# A nanobody against a DUF6673 protein

The surface this nanobody covers is mostly helical, with hydrophobic side chains, several charged ones and a short stretch of loop. It belongs to a DUF6673 domain-containing protein from Ethanoligenens harbinense, and the sequence shown may be a single domain.

Target sequence: MEINGVTLDLDLDDMDKAEQVQKVIEGMQSKIEQVKETDDYVTGGRKVCRIVNDCFNQIFGTGTSEKIFEGMKLTPHIDAFVALGDAIKEQKEQQNAHMQSVCHKYSPNRTERRARKK

Starting nanobody: QVQLVESGGGLVQAGGSLRLSCAASGSTFSGSSMGWYRQAPGKQRELVAAIFIYGLLIYADSVKGRFTISRDNAKNTVYLQMNSLKPGDTAVYYCNLFSFGDAGFDSYWGQGTQVTVSS

A model of the two together, with the target as the first chain:
Amino acid sequence: MEINGVTLDLDLDDMDKAEQVQKVIEGMQSKIEQVKETDDYVTGGRKVCRIVNDCFNQIFGTGTSEKIFEGMKLTPHIDAFVALGDAIKEQKEQQNAHMQSVCHKYSPNRTERRARKK
Amino acid sequence: QVQLVESGGGLVQAGGSLRLSCAASGSTFSGSSMGWYRQAPGKQRELVAAIFIYGLLIYADSVKGRFTISRDNAKNTVYLQMNSLKPGDTAVYYCNLFSFGDAGFDSYWGQGTQVTVSS
């Protein structure tokens, strides 16, 4: 995936990467609960930017958030966070499509493949 | 499984108003955000406005003071009131729900509603 010209390697077929993502998701609930409805806009916004920074740094490595974000701009952080969710969903869909393709490969079309060329 | 149903798009003259609605069904809103993105031809999809966790309101600079996002929790519906519309607001507007559930990060999108602002 790419954010602000920075290429980020998200490959959930890699079990080490998948484990990193899972750990980040498991820790996210407690971080999100620290953002209070009574927080003012600046306090709440800064907490959200920090959550997003930590998320990207934990998944893609220390220093990643400094490469992709300019300071504590809230909108770019939210865009990136949603894009990460989109990317994770896409990986799950690609894995499902791969499994369907593998099943199709072991289905009736094997006879056509062998008959294509002598 | 989350389903998003959008409505309220259309053709409007510059300076006019539109109100978009997005009704969510399936999972609860707990631990999730809802918002509006837009995409004009040849451009990347951009955040317009969102209600993020615990009611934090987010607006793109280009729409501040003109657009208002609100939510009716009883109906699981988010609204975008668009006032003082400009030709530059012309785009397909998408509703998004972003969930932080135990099953991982999940982002859900509506099919989009066209907003066209004529000069």

All structures and binding outcomes here are predictions drawn from computer models, not measurements. Numbering runs sequentially along each chain instead of following an antibody scheme. Each candidate makes one or more swaps in the running best, the top-ranked nanobody so far.

## CDR2 and the target's helices

What does L56F do in CDR2, where the binder's leucine rests against target Y41?

The candidate ranks better and becomes the running best. F56 keeps Y41 and adds target V35, D39, G44, G45 and V48, while neighbouring CDR2 contacts rearrange. The glycines probably leave a shallow hollow on the helix that a flat ring fills well.

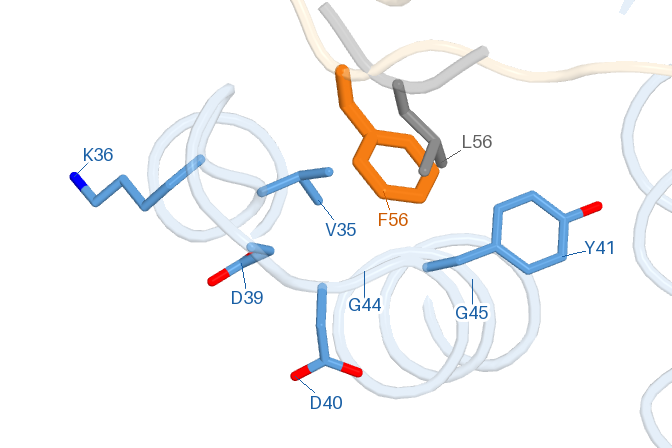
L56F, with the old side chain in gray, the new one in orange and target residues including V35, Y41, G44 and G45 in blue. The close-ups each come from a single predicted structure, whose polar contacts are dashed; the discussion ignores those that don't recur across predictions.

How does I58W fare, replacing a CDR2 isoleucine that touches target L74 and I78?

It ranks far worse and is dropped. The model finds no reliable placement for the binder, so there are no new contacts to read. Tryptophan may be too bulky for this spot.

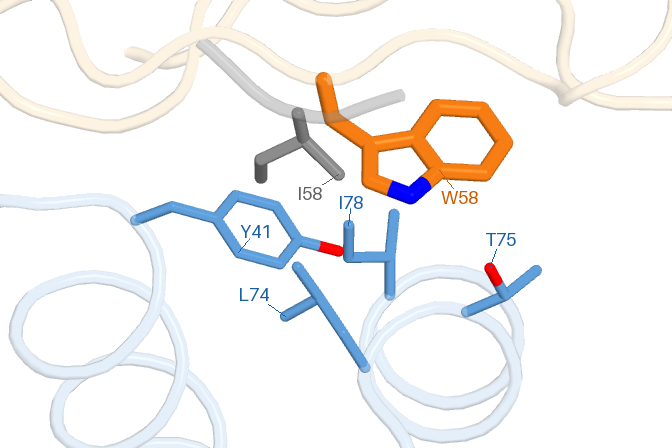
I58W beside target Y41, L74, T75 and I78.

## Across CDR2 and CDR3

What happens when Y54L, F100I and S107Q come together? In CDR2, Y54 touches target I32 and E33. In CDR3, F100 meets target I32 and F81, while S107 lies against G85 and D86, hydrogen-bonding to D86 and, through its backbone, to K89.

The modelled interface deteriorates sharply, and the running best stands. No dependable pose emerges, and this candidate cannot show which swap is responsible.

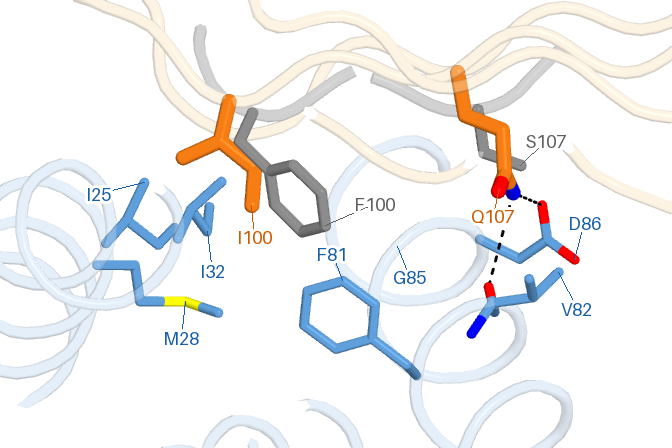
F100I and S107Q among target residues including I32, F81, G85 and D86.

What about Y54N alone, which removes the ring lying on target I32 and E33?

The ranking hardly moves, and the swap is not kept. N54 hydrogen-bonds to the target backbone at I32 and V35, which plausibly offsets the lost packing.

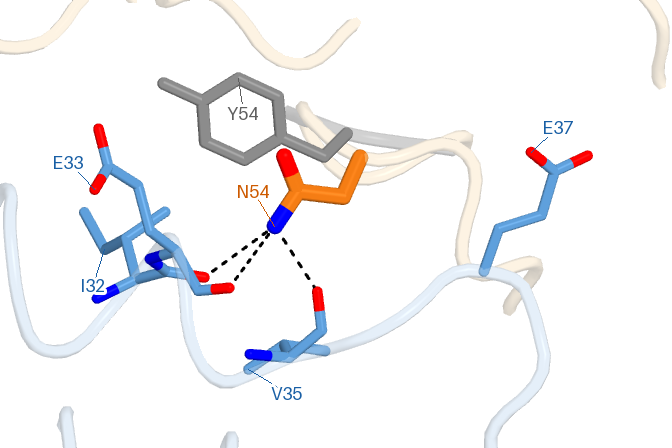
Y54N with target I32, E33, V35 and E37.

How does S107Q do by itself, given the serine's contacts with target G85, D86 and K89?

It ranks about the same, so serine stays. Glutamine preserves the hydrogen bonds to D86 and K89 and adds one to the backbone of target V82. Losses elsewhere, including binder F56's contact with target V48, may cancel any gain.

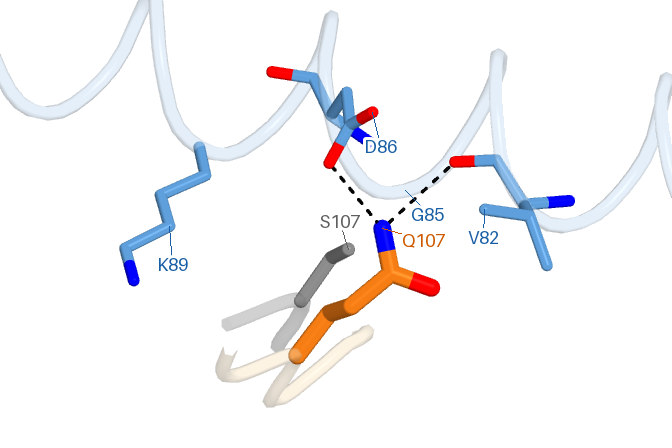
S107Q with target V82, G85, D86 and K89.

What follows from combining G55V, L57R and F98I? In CDR2, G55 and L57 only graze target E37 and Y41 respectively, while F98 in CDR3 covers target F81, V82 and G85.

The candidate is level with the running best and is set aside. V55 leans on E37, R57 remains marginal, and I98 keeps F81 and V82. Binder Y37 and N96 gain contact with V82 as some CDR2 packing slips, so opposing effects may be hidden here.

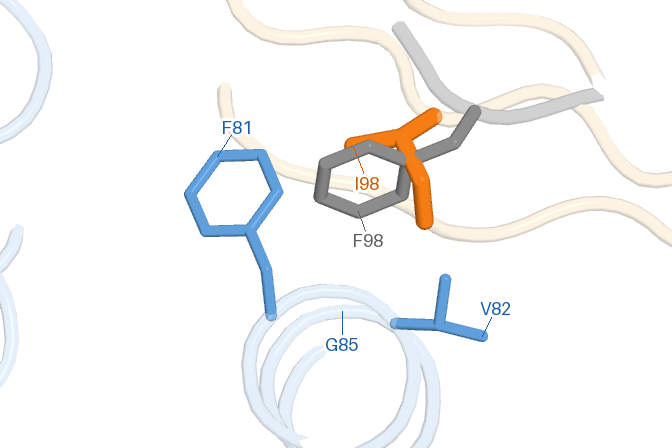
F98I next to target F81, V82 and G85.

Where do F52I, Y54L and L57T leave CDR2? Beforehand, F52 touches target V35 and V48, Y54 meets I32 and E33, and L57 brushes Y41.

This combination ranks far worse and is discarded. The binder cannot be placed with confidence. Y54L appears in both triple swaps that lose the pose, which makes it a suspect, but removing the F52 ring could also be the cause.

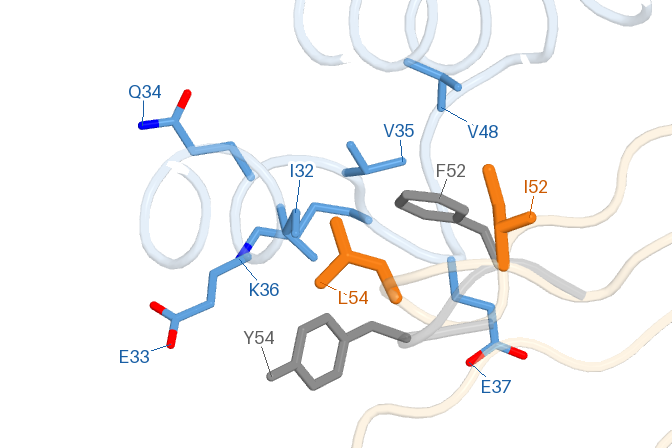
Y54L and F52I laid onto the earlier design's pose, near target I32, E33, V35 and V48.

What is the effect of G104L, at a CDR3 glycine that scarcely reaches target I25 and K92?

The modelled interface deteriorates, and glycine stays. Leucine finds no lasting partner, while binder S107 and Y108 lose packing against target D86 and K89 respectively. It may shift the loop without offering anything in return.

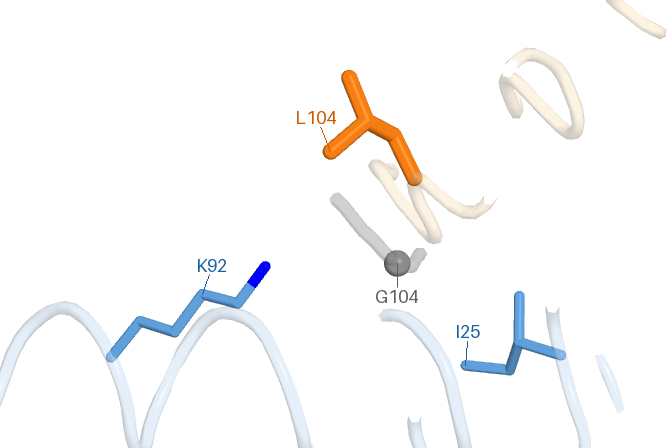
G104L near target I25 and K92.

How do F98I, G101A and F105Y work together in CDR3? F98 touches target F81, V82 and G85, G101 skims I25, and F105 sits among I25, F81, L84, G85 and I88.

The candidate ranks better, and all three swaps enter the running best. Y105 keeps the old ring's partners, adds target M28 and hydrogen-bonds to the backbone of F81. I98 holds F81 and V82, while A101 has no consistent contact. A closer fit around F81 is plausible, but no single swap can take the credit.

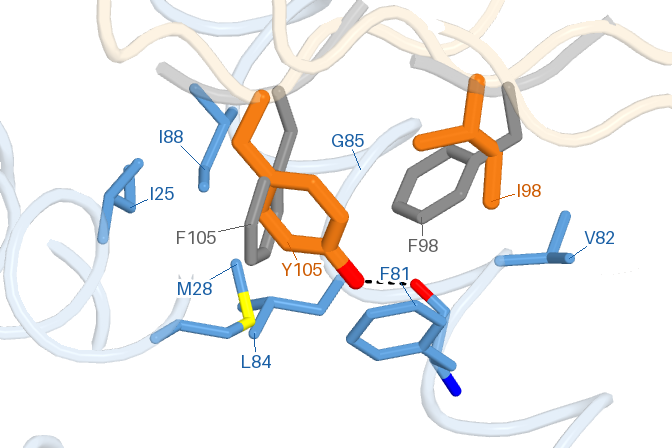
F105Y and F98I with target I25, M28, F81, V82, L84, G85 and I88.

What does G55A change, adding a methyl group where CDR2 hardly meets target E37?

It ranks far worse and is not kept. A55 now rests on E37, but binder F52 loses target I32 and binder Y54 loses E33. The loop may be displaced, although the larger valine was tolerated in an earlier combination, so size alone is no explanation.

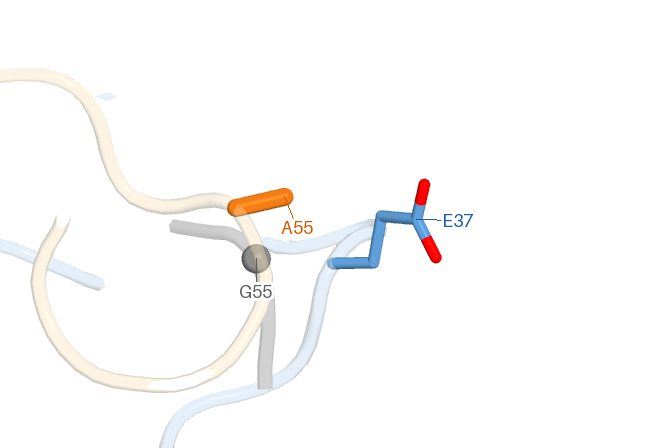
G55A beside target E37.

## Along CDR3

What does F100I do alone, where the phenylalanine now contacts target M28, I32 and F81?

The modelled interface improves, and the swap is carried forward. I100 keeps only I32 of those partners, but its backbone hydrogen-bonds to target Q29. The smaller side chain may let the loop settle against the helix. A swap from an unsuccessful combination can evidently help in another setting.

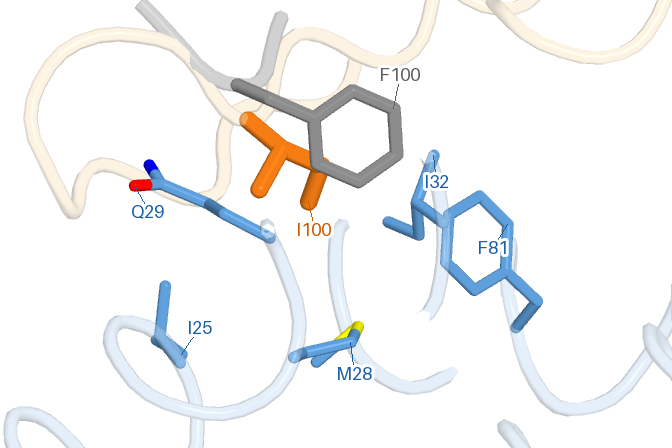
F100I with target I25, M28, Q29, I32 and F81.

How does the design respond to N96G, at a residue near the base of CDR3 that touches target V82?

It ranks far worse, so asparagine stays. No convincing bound arrangement is found. Glycine removes the side chain and frees the backbone, which may leave CDR3 poorly supported.

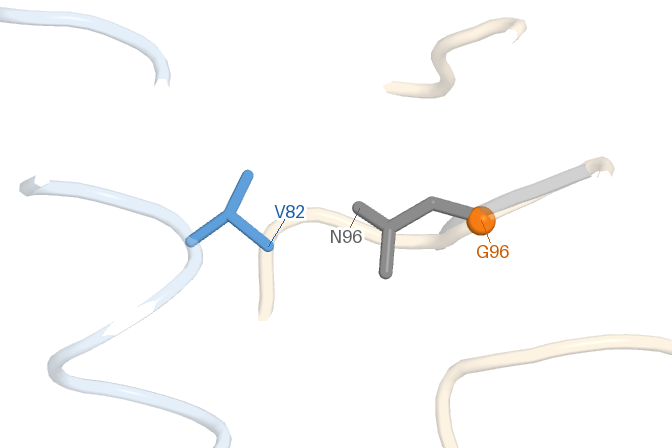
N96G laid onto the earlier design's pose, beside target V82.

What comes of A103L, where alanine lies against target E26?

The candidate ranks worse and is dropped. Leucine touches the same glutamate and nothing new. Extra hydrophobic bulk probably earns little beside a charged side chain.

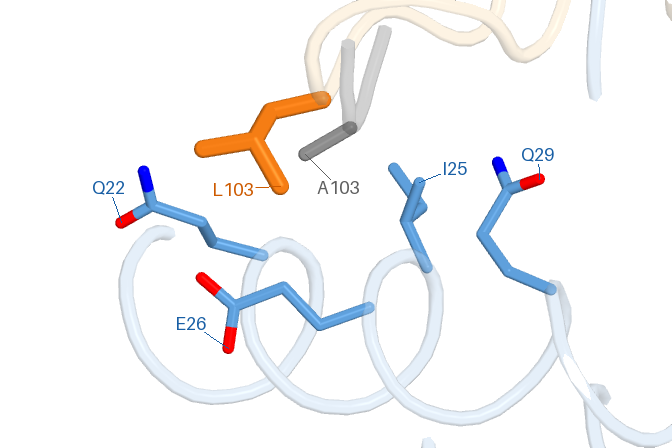
A103L with target Q22, I25, E26 and Q29.

## The aromatic sites and their neighbouring glycines

How does F56M compare, replacing the ring that spans target V35, Y41, G44, G45 and V48?

The modelled interface deteriorates markedly, and phenylalanine is retained. Methionine keeps Y41 and the glycines and reaches target L74, but loses V35 and V48. Binder F52 also leaves target I32 and V35. With leucine and methionine both ranking below phenylalanine, this site seems to prefer a broad, rigid ring.

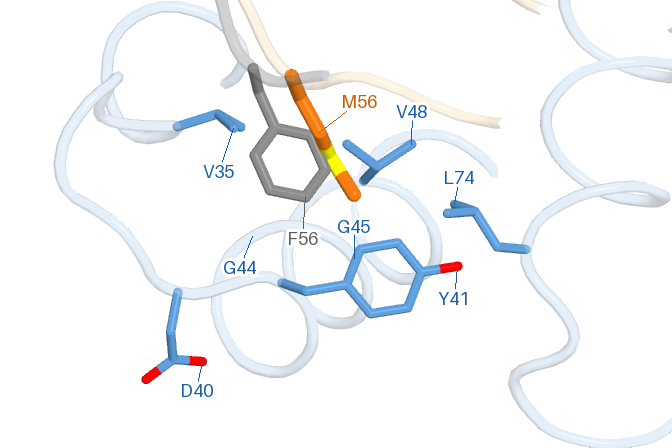
F56M among target residues including V35, Y41, G44, G45, V48 and L74.

What about Y105M, where tyrosine contacts target I25, F81, L84, G85 and I88 and hydrogen-bonds to the F81 backbone?

The ranking is essentially unchanged, and tyrosine stays. Methionine touches the same residues without the hydrogen bond. This suggests that filling the hydrophobic pocket matters more than the hydroxyl or the ring.

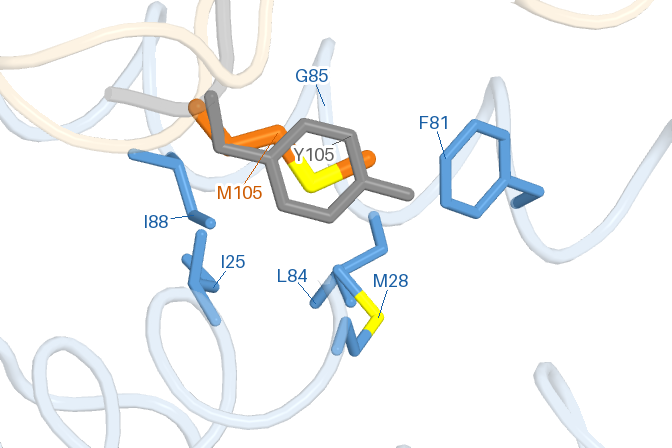
Y105M with target I25, M28, F81, L84, G85 and I88.

What happens with G104R, at the glycine that now just brushes target I25?

It ranks about the same and is not adopted. Arginine likewise only grazes I25. Its charged tip may be more comfortable in solvent than leucine was, so the position does not appear to require glycine.

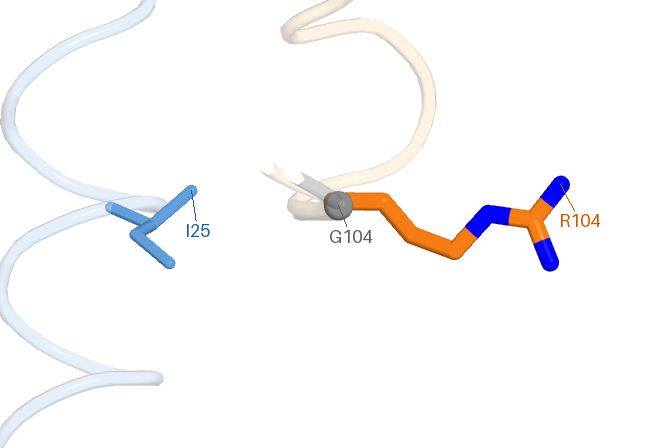
G104R near target I25.

How does G55A fare now that the binder carries I100, with the glycine still at the fringe of target E37?

Once more it ranks far worse and is rejected. Alanine meets E37, while binder F52 trades target I32 and V35 for I78, and binder F56 trades V35 for L74. Both alanine candidates separate F52 from I32, which points to a shift in CDR2 packing.

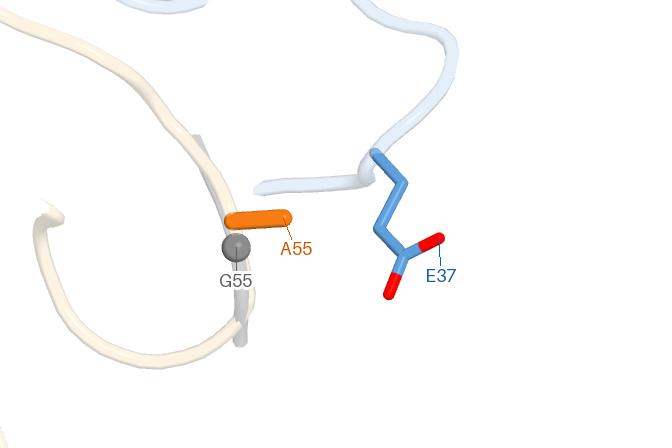
G55A next to target E37.

What does Y105P do to the residue that sits among target I25, F81, L84, G85 and I88 and bonds to the F81 backbone?

The modelled interface deteriorates greatly, leaving the running best unchanged. Proline touches the same residues and loses the hydrogen bond, just as methionine does, so those contacts do not explain the gap. Its short ring may fill the pocket poorly or constrain the loop's backbone.

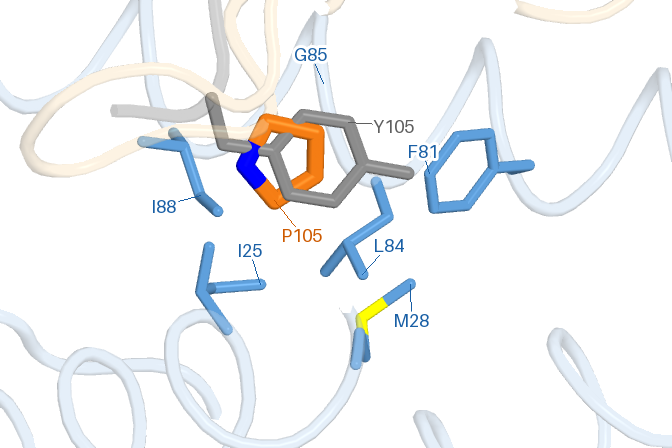
Y105P with target I25, M28, F81, L84, G85 and I88.

## The whole interface

The best design overall carries L56F, F98I, F100I, G101A and F105Y. It ranks far better than the starting nanobody, and its interface is predicted with confidence.

Final nanobody: QVQLVESGGGLVQAGGSLRLSCAASGSTFSGSSMGWYRQAPGKQRELVAAIFIYGFLIYADSVKGRFTISRDNAKNTVYLQMNSLKPGDTAVYYCNLISIADAGYDSYWGQGTQVTVSS

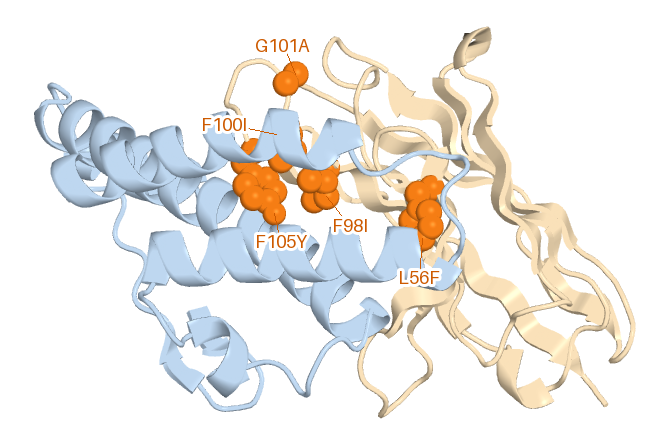
The final complex, with the target in pale blue, the binder in pale orange and the side chains that differ from the start as orange spheres.

The predictions favor a binder that covers two hydrophobic patches. On the first, CDR2 lays an aromatic ring at position 56 across target V35, Y41, G44, G45 and V48, with binder F52 alongside and I58 against target L74 and I78. On the second, CDR3 position 105 needs a sizeable, mostly hydrophobic side chain among target I25, F81, L84 and I88, where tyrosine and methionine serve about equally.

Between the patches, isoleucine is favored over phenylalanine at binder position 100, whereas I98 and A101 are supported only as part of a combination. Polar contacts complete the modelled interface: binder S107 and W109 hydrogen-bond to target D86, binder Y37 bonds to D79, and binder D106 forms a salt bridge with K92.

In the binder, the predictions disfavor tryptophan at 58, methionine at 56, alanine at 55, glycine at 96, proline at 105 and, less strongly, leucine at 103 or 104. Combinations containing Y54L also call for caution, although that swap is never tested alone.